The target was a DUF892 domain-containing protein from Planctomycetia: MGDHLATYLTDHMAGSVAAVELLERFKEEHGDDPIGRTATQLLKEIADERKVLDDLAERVGASVTLPRKAASWIAEKAAQLKLRYDDPQGGPLRRMESFEALSLGIEGKRLLWRALATASARRLELAGPDYDGLIALAEDQRRRVEVHRLAAAEEALTAGTGTTT

The starting design was an 87-residue minibinder: NDFDFDYSDFDDDDGELGFVKAFLRILVRAAKYFNKNETNIDYQDLYDRLEEAAREILERNGDGRFSAEDFQELAEIFLDLLEEMLQ

In silico complex, binder last:
Amino acid sequence: MGDHLATYLTDHMAGSVAAVELLERFKEEHGDDPIGRTATQLLKEIADERKVLDDLAERVGASVTLPRKAASWIAEKAAQLKLRYDDPQGGPLRRMESFEALSLGIEGKRLLWRALATASARRLELAGPDYDGLIALAEDQRRRVEVHRLAAAEEALTAGTGTTT
Amino acid sequence: NDFDFDYSDFDDDDGELGFVKAFLRILVRAAKYFNKNETNIDYQDLYDRLEEAAREILERNGDGRFSAEDFQELAEIFLDLLEEMLQ
């Protein structure tokens, strides 16, 4: 009973793992530069958000083990991402596409908070979190990511145009 | 808690295997997240065994590439290994 809510929470919890891995790579690669500082901020904010999700999952009796469906979903997304990142170059195009994937993941999180906020009117176990604040934070997280995505886009998509005449 | 990825060993020059290693790190990170208070899981051993499986799959593949079915195979191997470690 209520396994759609537990499944929905678990799917989003599993999906967040890729975002954490990506941000840890950015933090390692960029140190204290602007990208690294953004990654550090987002990692701290995601850790706090996971505490909210962990509490909600506990209240609804969601599984504390990784479901088989979640592992298969991660494999499916990896195959899809490989098709987009199958460029050995690793330069600004990879960064642009990584920020795009991150931005889309954060949008999924914003939609999660909106869905939970709506359901909280009928599901007492969802009461308590500041959903409006979480939604606003996700919007701000996307804006911070967008700065870096557009900087990478300018570099990647204009290569060879501004330097040769 | 006794497992940390050492990103100083990250190597994008591995090509296909480099991307697959990132996928394996995501799987192991998921295991750690969902079992965060479990102290019996040797996540480094889990990762190392997954990497060995991934290398065997790439050697088996004539084109040296990972298919969607291969990612699913690794996910199944991961779940079997994790179940074994949790027993």

The site was a mostly helical surface, with a nonpolar floor of target A14, V17, L66, A71, I74, A75 and A78 and a charged rim including E21, R25, D54, R68, K82 and R94. The binder laid helices 1 and 3 across it. All structures and changes in binding described here came from computation, not measurement. Each variant was built on and compared with the best design so far, called the reference, and substitutions always refer to the binder.

The first variant was Y33→D/F71→Y. In helix 1, Y33 had rested against target M13 and R50 and hydrogen-bonded to D54, while F71 in helix 3 had covered target A75, A78, A79 and K82. For this variant, predicted binding deteriorated, and the starting design was kept. No reliable complex emerged. An aspartate near target D54 and a hydroxyl among the alanines could each have been unfavorable.

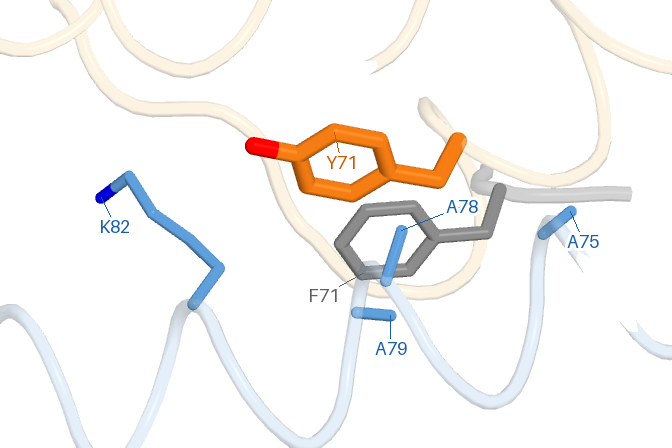
F71→Y beside target A75, A78, A79 and K82, with the old side chain gray, the new one orange and target residues blue. Here and below, any dashes link polar atoms that lie close in one sampled model; a bond that most other predictions lack is treated as absent in the text.

R29→Y/N35→M altered helix 1, where R29 had lain along target V17, V20 and E24 and formed a salt bridge with E21, and N35 had grazed target V64. With these substitutions made, the binder was expected to bind worse, and neither was retained. Its placement was uncertain, though losing the charge that paired with target E21 was a plausible cause.

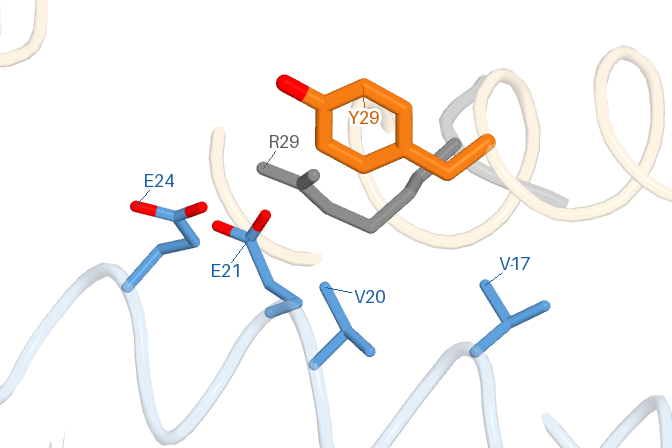
R29→Y beside target V17, V20, E21 and E24.

F34→H/F71→W exchanged aromatic rings on both helices. F34 had nestled between target T10, M13 and A14 and the loop from V64 to P67, and F71 had covered the alanine patch. The pair ranked far below the reference in predicted binding and was dropped. There was no dependable model to inspect, but histidine may have been too polar for its pocket, or tryptophan too bulky for its patch.

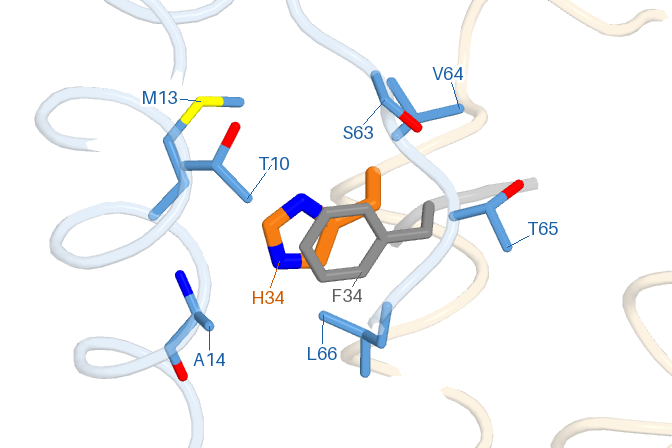
F34→H among target T10, M13, A14 and S63 to L66.

A22→M/A30→N enlarged two alanines of helix 1. A22 had scarcely reached target R25, and A30 had touched target V17 and L66. In this variant, modelled recognition of the target was greatly improved, and it became the reference. M22 lay against target E21 and R25, while N30 kept the alanine's contacts and hydrogen-bonded to the backbone of target A14. Both seemed to fill unused space, although their contributions could not be separated.

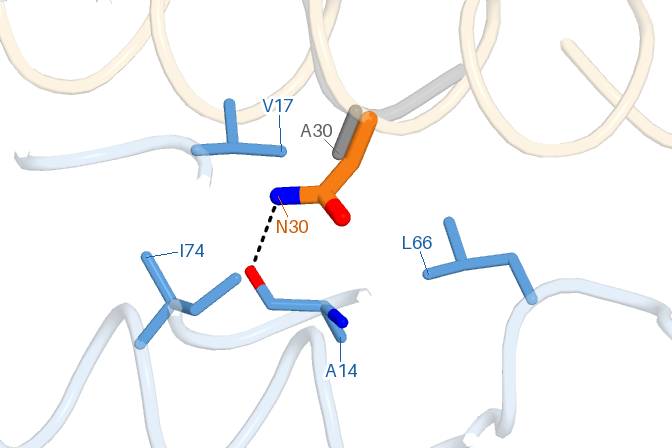
A30→N beside target A14, V17, L66 and I74.

Next came N35→Y/L79→S. N35 had no persistent partner, whereas L79 in helix 3 had leaned on target R68 and A71. The computed verdict was a better binder, and both substitutions entered the reference. Y35 settled against target T65 and L66 and hydrogen-bonded to the L66 backbone, while S79 touched only target R68. The new hold on the loop may have outweighed the lost leucine contact, or serine may itself have suited the charged rim.

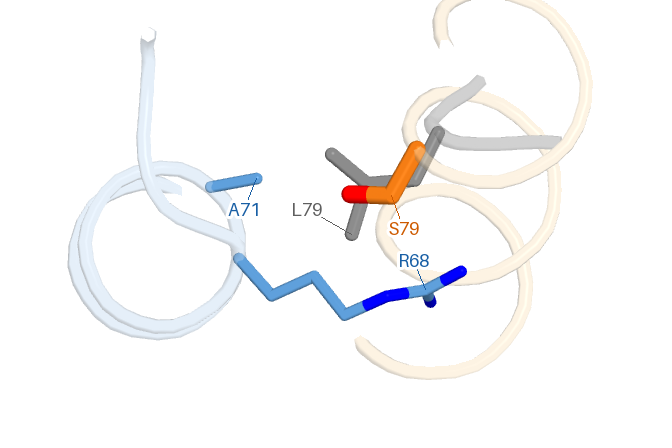
L79→S beside target R68 and A71.

In R29→K/L82→I, the outgoing arginine had contacted target V17 and paired with E21, and the leucine had brushed target L66. The models suggested that this variant bound about as strongly as the reference, which stayed in place. K29 still touched target V17 and formed salt bridges with E21 and E24, while I82 made no lasting contact. Apparently either long cationic side chain could serve at position 29.

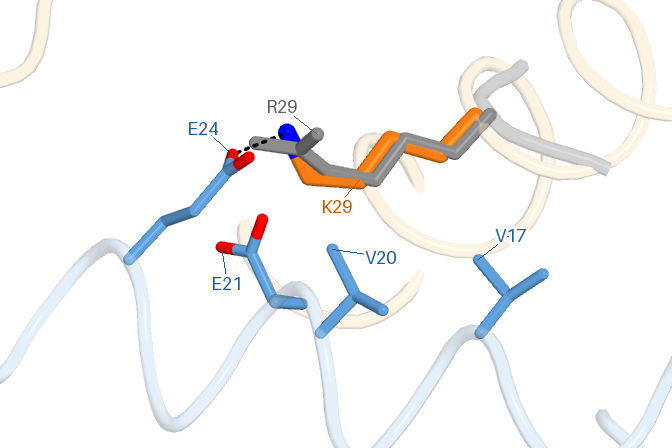
R29→K beside target V17, V20, E21 and E24.

N30→L/S79→I replaced polar side chains with hydrophobic ones. N30 had hydrogen-bonded to the backbone of target A14, and S79 had touched target R68. For this variant, computed binding weakened, so N30 and S79 remained. L30 reached additionally to target A70 and I74, and I79 to target L66 and A71, but the backbone hydrogen bond was gone, as was that between binder Y7 and target E21. The extra nonpolar contact probably did not repay the lost polar interactions.

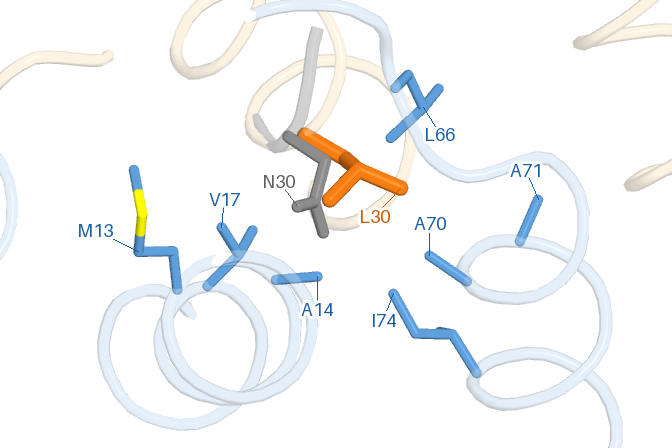
N30→L among target A14, V17, L66, A70 and I74.

Y33→R/E76→P replaced the tyrosine hydrogen-bonded to target D54 and a helix 3 glutamate paired with target R68. Once these changes were made, the binder was predicted to bind less well, and they were set aside. R33 formed a salt bridge with target D54 but also approached the like charge of target R50. P76 had no stable contact, and binder Q72 lost a hydrogen bond to target S72. Repulsion, the missing R68 pairing or proline's distortion of the helix could each have contributed.

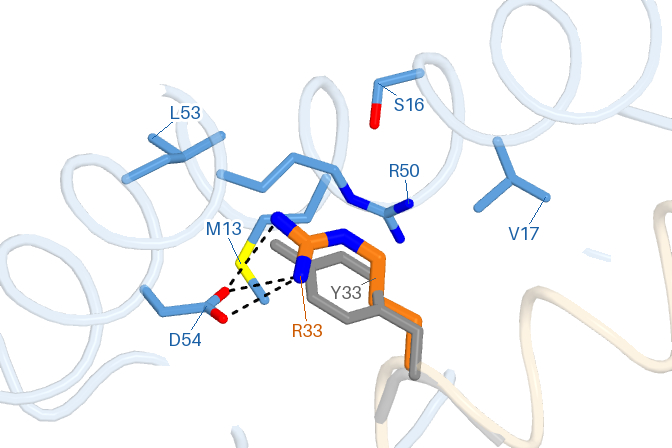
Y33→R beside target M13, V17, R50 and D54.

Y7→N/R25→H followed. From its loop, Y7 had hydrogen-bonded to target E21 and rested on target R25 and E28. The binder's own R25 had paired with target E21, close to target R25. The variant ranked alongside the reference in predicted binding and was not adopted. N7 only skimmed target E28, and H25 hydrogen-bonded to target E21. Either the old contacts mattered little, or relief of the repulsion between arginines offset their loss.

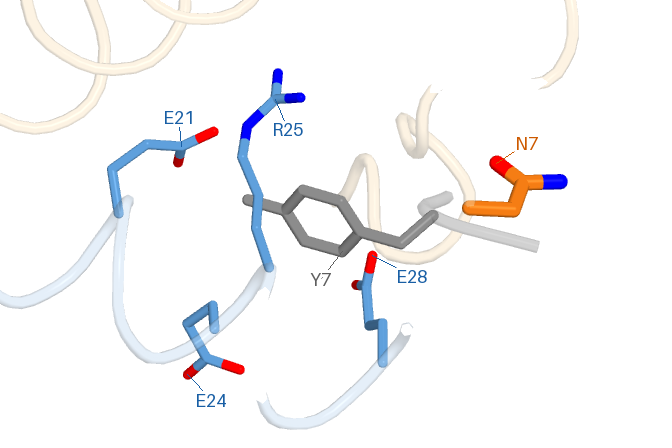
Y7→N beside target E21, E24, R25 and E28.

I26→G/F34→N changed the nonpolar face of helix 1. I26 had sat against target A18, E21 and I74, and F34 had filled the pocket between target M13 and L66. Here modelled recognition was far poorer than in the reference, which was retained. G26 hardly met the target, and N34 touched only target V64. Lost hydrophobic burial was the likely cause, perhaps compounded by glycine loosening the helix.

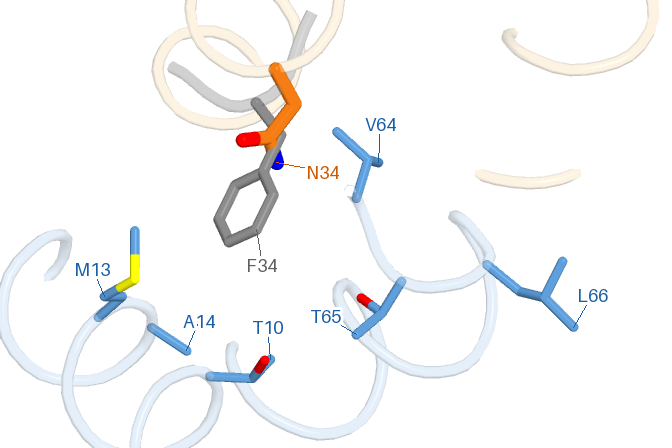
F34→N among target T10, M13, A14, V64, T65 and L66.

Q72→M/E76→K lay within helix 3. Q72 had hydrogen-bonded to the side chain and backbone of target S72, and binder E76 had paired with target R68. The prediction was a worse binder, and the pair was discarded. M72 touched target S72 without hydrogen bonding, K76 found no regular partner, and binder D80 and E83 lost their salt bridges to target R68. The charge reversal may have disturbed the whole acidic cluster around that arginine.

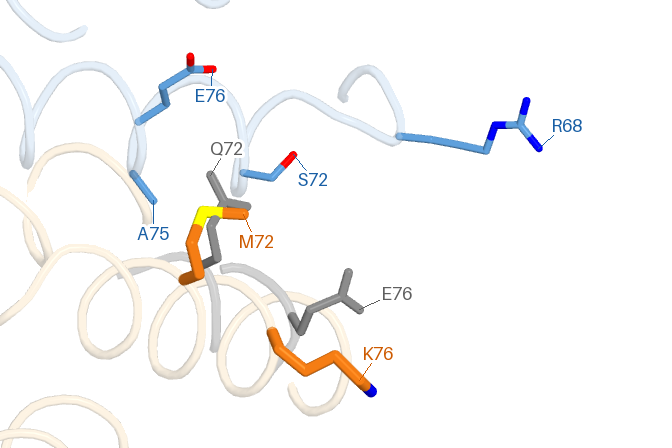
Q72→M/E76→K beside target R68, S72, A75 and E76.

In L27→Y/R29→M, the original leucine had contacted target A71 and I74, and the arginine target V17 and E21. This variant appeared, in the computation, to bind less strongly than the reference and went no further. Y27 kept the leucine's contacts and added a hydrogen bond to the backbone of target A71, but M29 merely grazed target V17, and binder F19, M22 and F23 each lost some packing. The missing salt bridge probably hurt, and the larger ring may have displaced helix 1.

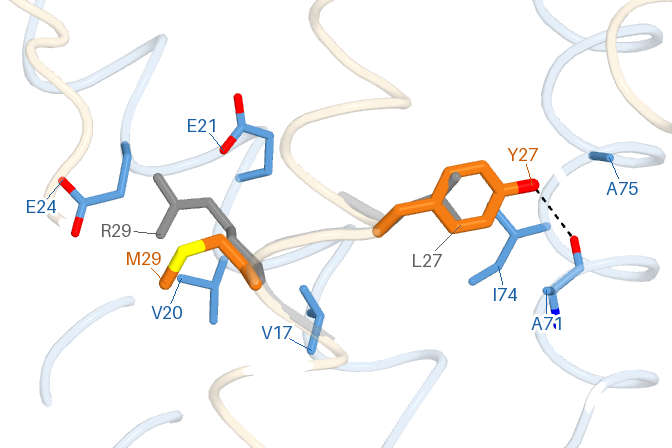
L27→Y/R29→M beside target V17, E21, A71 and I74.

G15→P/G18→D replaced two glycines near the start of helix 1, neither in sustained contact with the target. For this variant, predicted binding improved, and it became the reference. D18 formed salt bridges with target R25 and R94, while P15 only brushed target R94. The carboxylate suited this basic patch, and replacing flexible glycines may also have steadied the helix, whose first turn can accommodate proline. Neither substitution was tested alone.

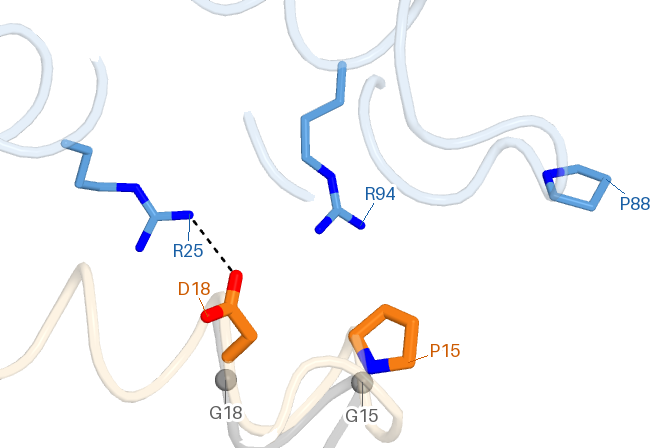
G15→P/G18→D beside target R25, P88 and R94.

Q72→R/E83→R put arginines where Q72 had hydrogen-bonded to target S72 and E83 had paired with target R68. With both in place, the binder was expected to bind worse, so the reference stood. R72 made only glancing contact with target A75, R83 did not engage, and binder S79 and D80 lost hold of target R68. Helix 3 again seemed to suffer from losing its hydrogen bonds while becoming less acidic.

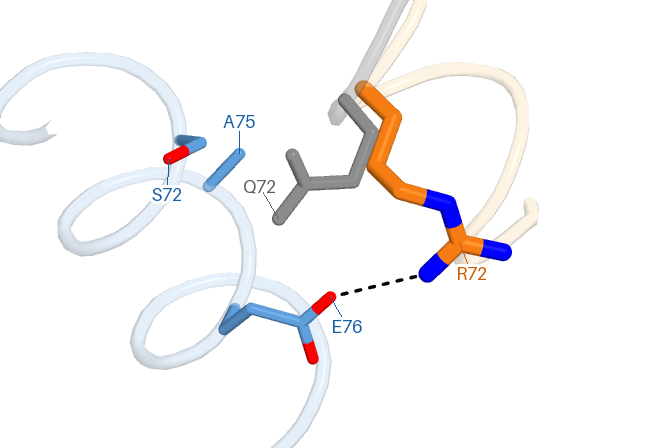
Q72→R beside target S72, A75 and E76.

F19→P/F78→T took an aromatic ring from each contacting helix. F19 had lain against target A78, L81, K82 and Y85, and F78 against target L66 and A71. In computed binding the variant ranked far below the reference, and it was rejected. P19 reached only target K82, and T78 had no consistent contact. Both nonpolar patches were left largely uncovered, which probably explained the loss, along with possible helix strain from proline.

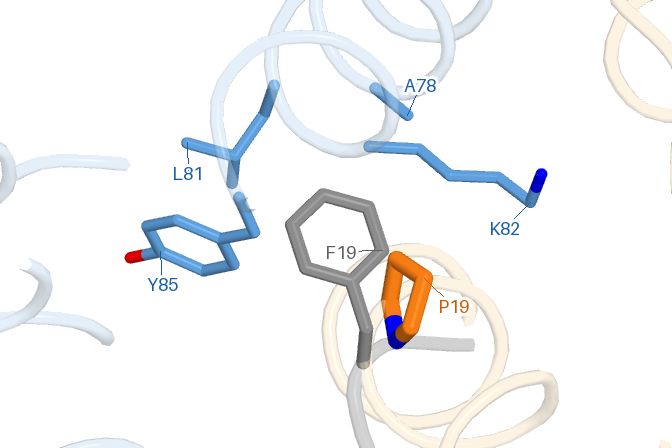
F19→P beside target A78, L81, K82 and Y85.

R29→N/E76→Y replaced the arginine paired with target E21 and a glutamate that, in this reference, only just reached target R68. Predicted recognition was poorer, and the reference was unchanged. N29 hydrogen-bonded to target E21 but no longer covered V17, and binder Y7 and M22 lost contacts with that target glutamate. Y76 remained marginal. A short neutral amide was probably a poor stand-in for a long cation.

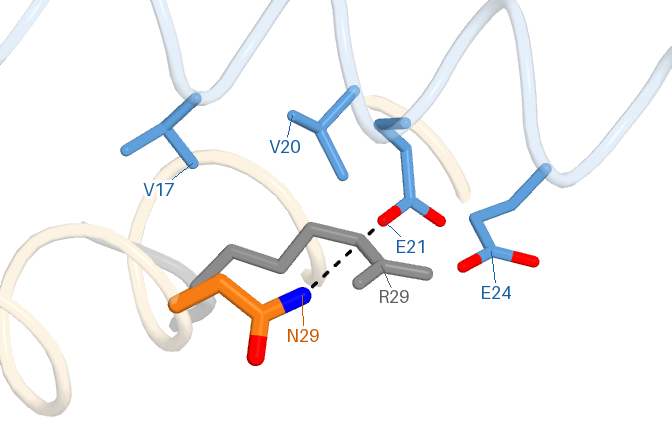
R29→N beside target V17, V20, E21 and E24.

In S8→Y/Y33→M, the loop serine had skimmed target E28, and the tyrosine had contacted target M13, R50 and D54. The variant seemed, as modelled, to bind about as strongly as the reference and was not taken forward. Y8 made no stable contact, and binder Y7 lost packing. M33 lay against target V17 and R50 with no hydrogen bond to D54, suggesting that this bond was dispensable when an uncharged side chain still packed there.

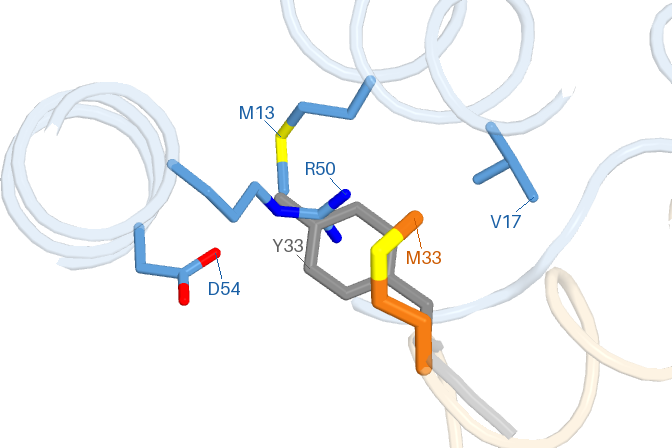
Y33→M beside target M13, V17, R50 and D54.

The best design overall carried G15→P/G18→D/A22→M/A30→N/N35→Y/L79→S. It had a confidently modelled interface and was predicted to bind far better than the start. Its sequence was: NDFDFDYSDFDDDDPELDFVKMFLRILVRNAKYFYKNETNIDYQDLYDRLEEAAREILERNGDGRFSAEDFQELAEIFSDLLEEMLQ

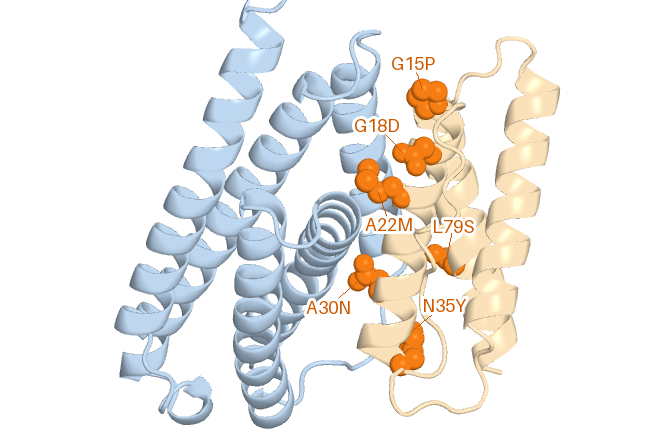
The final complex, with the target pale blue, the binder pale orange and side chains that differ from the start as orange spheres.

For this target, the predictions favored large hydrophobic side chains over the nonpolar floor, at binder F19, I26, F34, F71 and F78, with F23 and L27 packed alongside. Every large loss involved replacing F34 or F19, although substitutions always came in pairs, so the role of any single position remained an inference. Gains came with filling underused positions: M22 against target E21 and R25, and N30 and Y35, which combined packing with hydrogen bonds to the target backbone.

Around the rim, the predictions favored complementary partners: an aspartate at binder position 18 for target R25 and R94, arginine or lysine at 29 for target E21, glutamine at 72 for target S72, and acidic residues at 76, 80 and 83, around a small serine at 79, near target R68. Binder positions 7, 8, 25 and 82 tolerated the changes tried, and 33 accepted methionine, whereas variants with a charge there fared worse. The models argued against shrinking the hydrophobic anchors or making them polar, neutralizing position 29, adding positive charge near target R68, and placing proline or glycine within a contacting helix, as distinct from P15 at its start.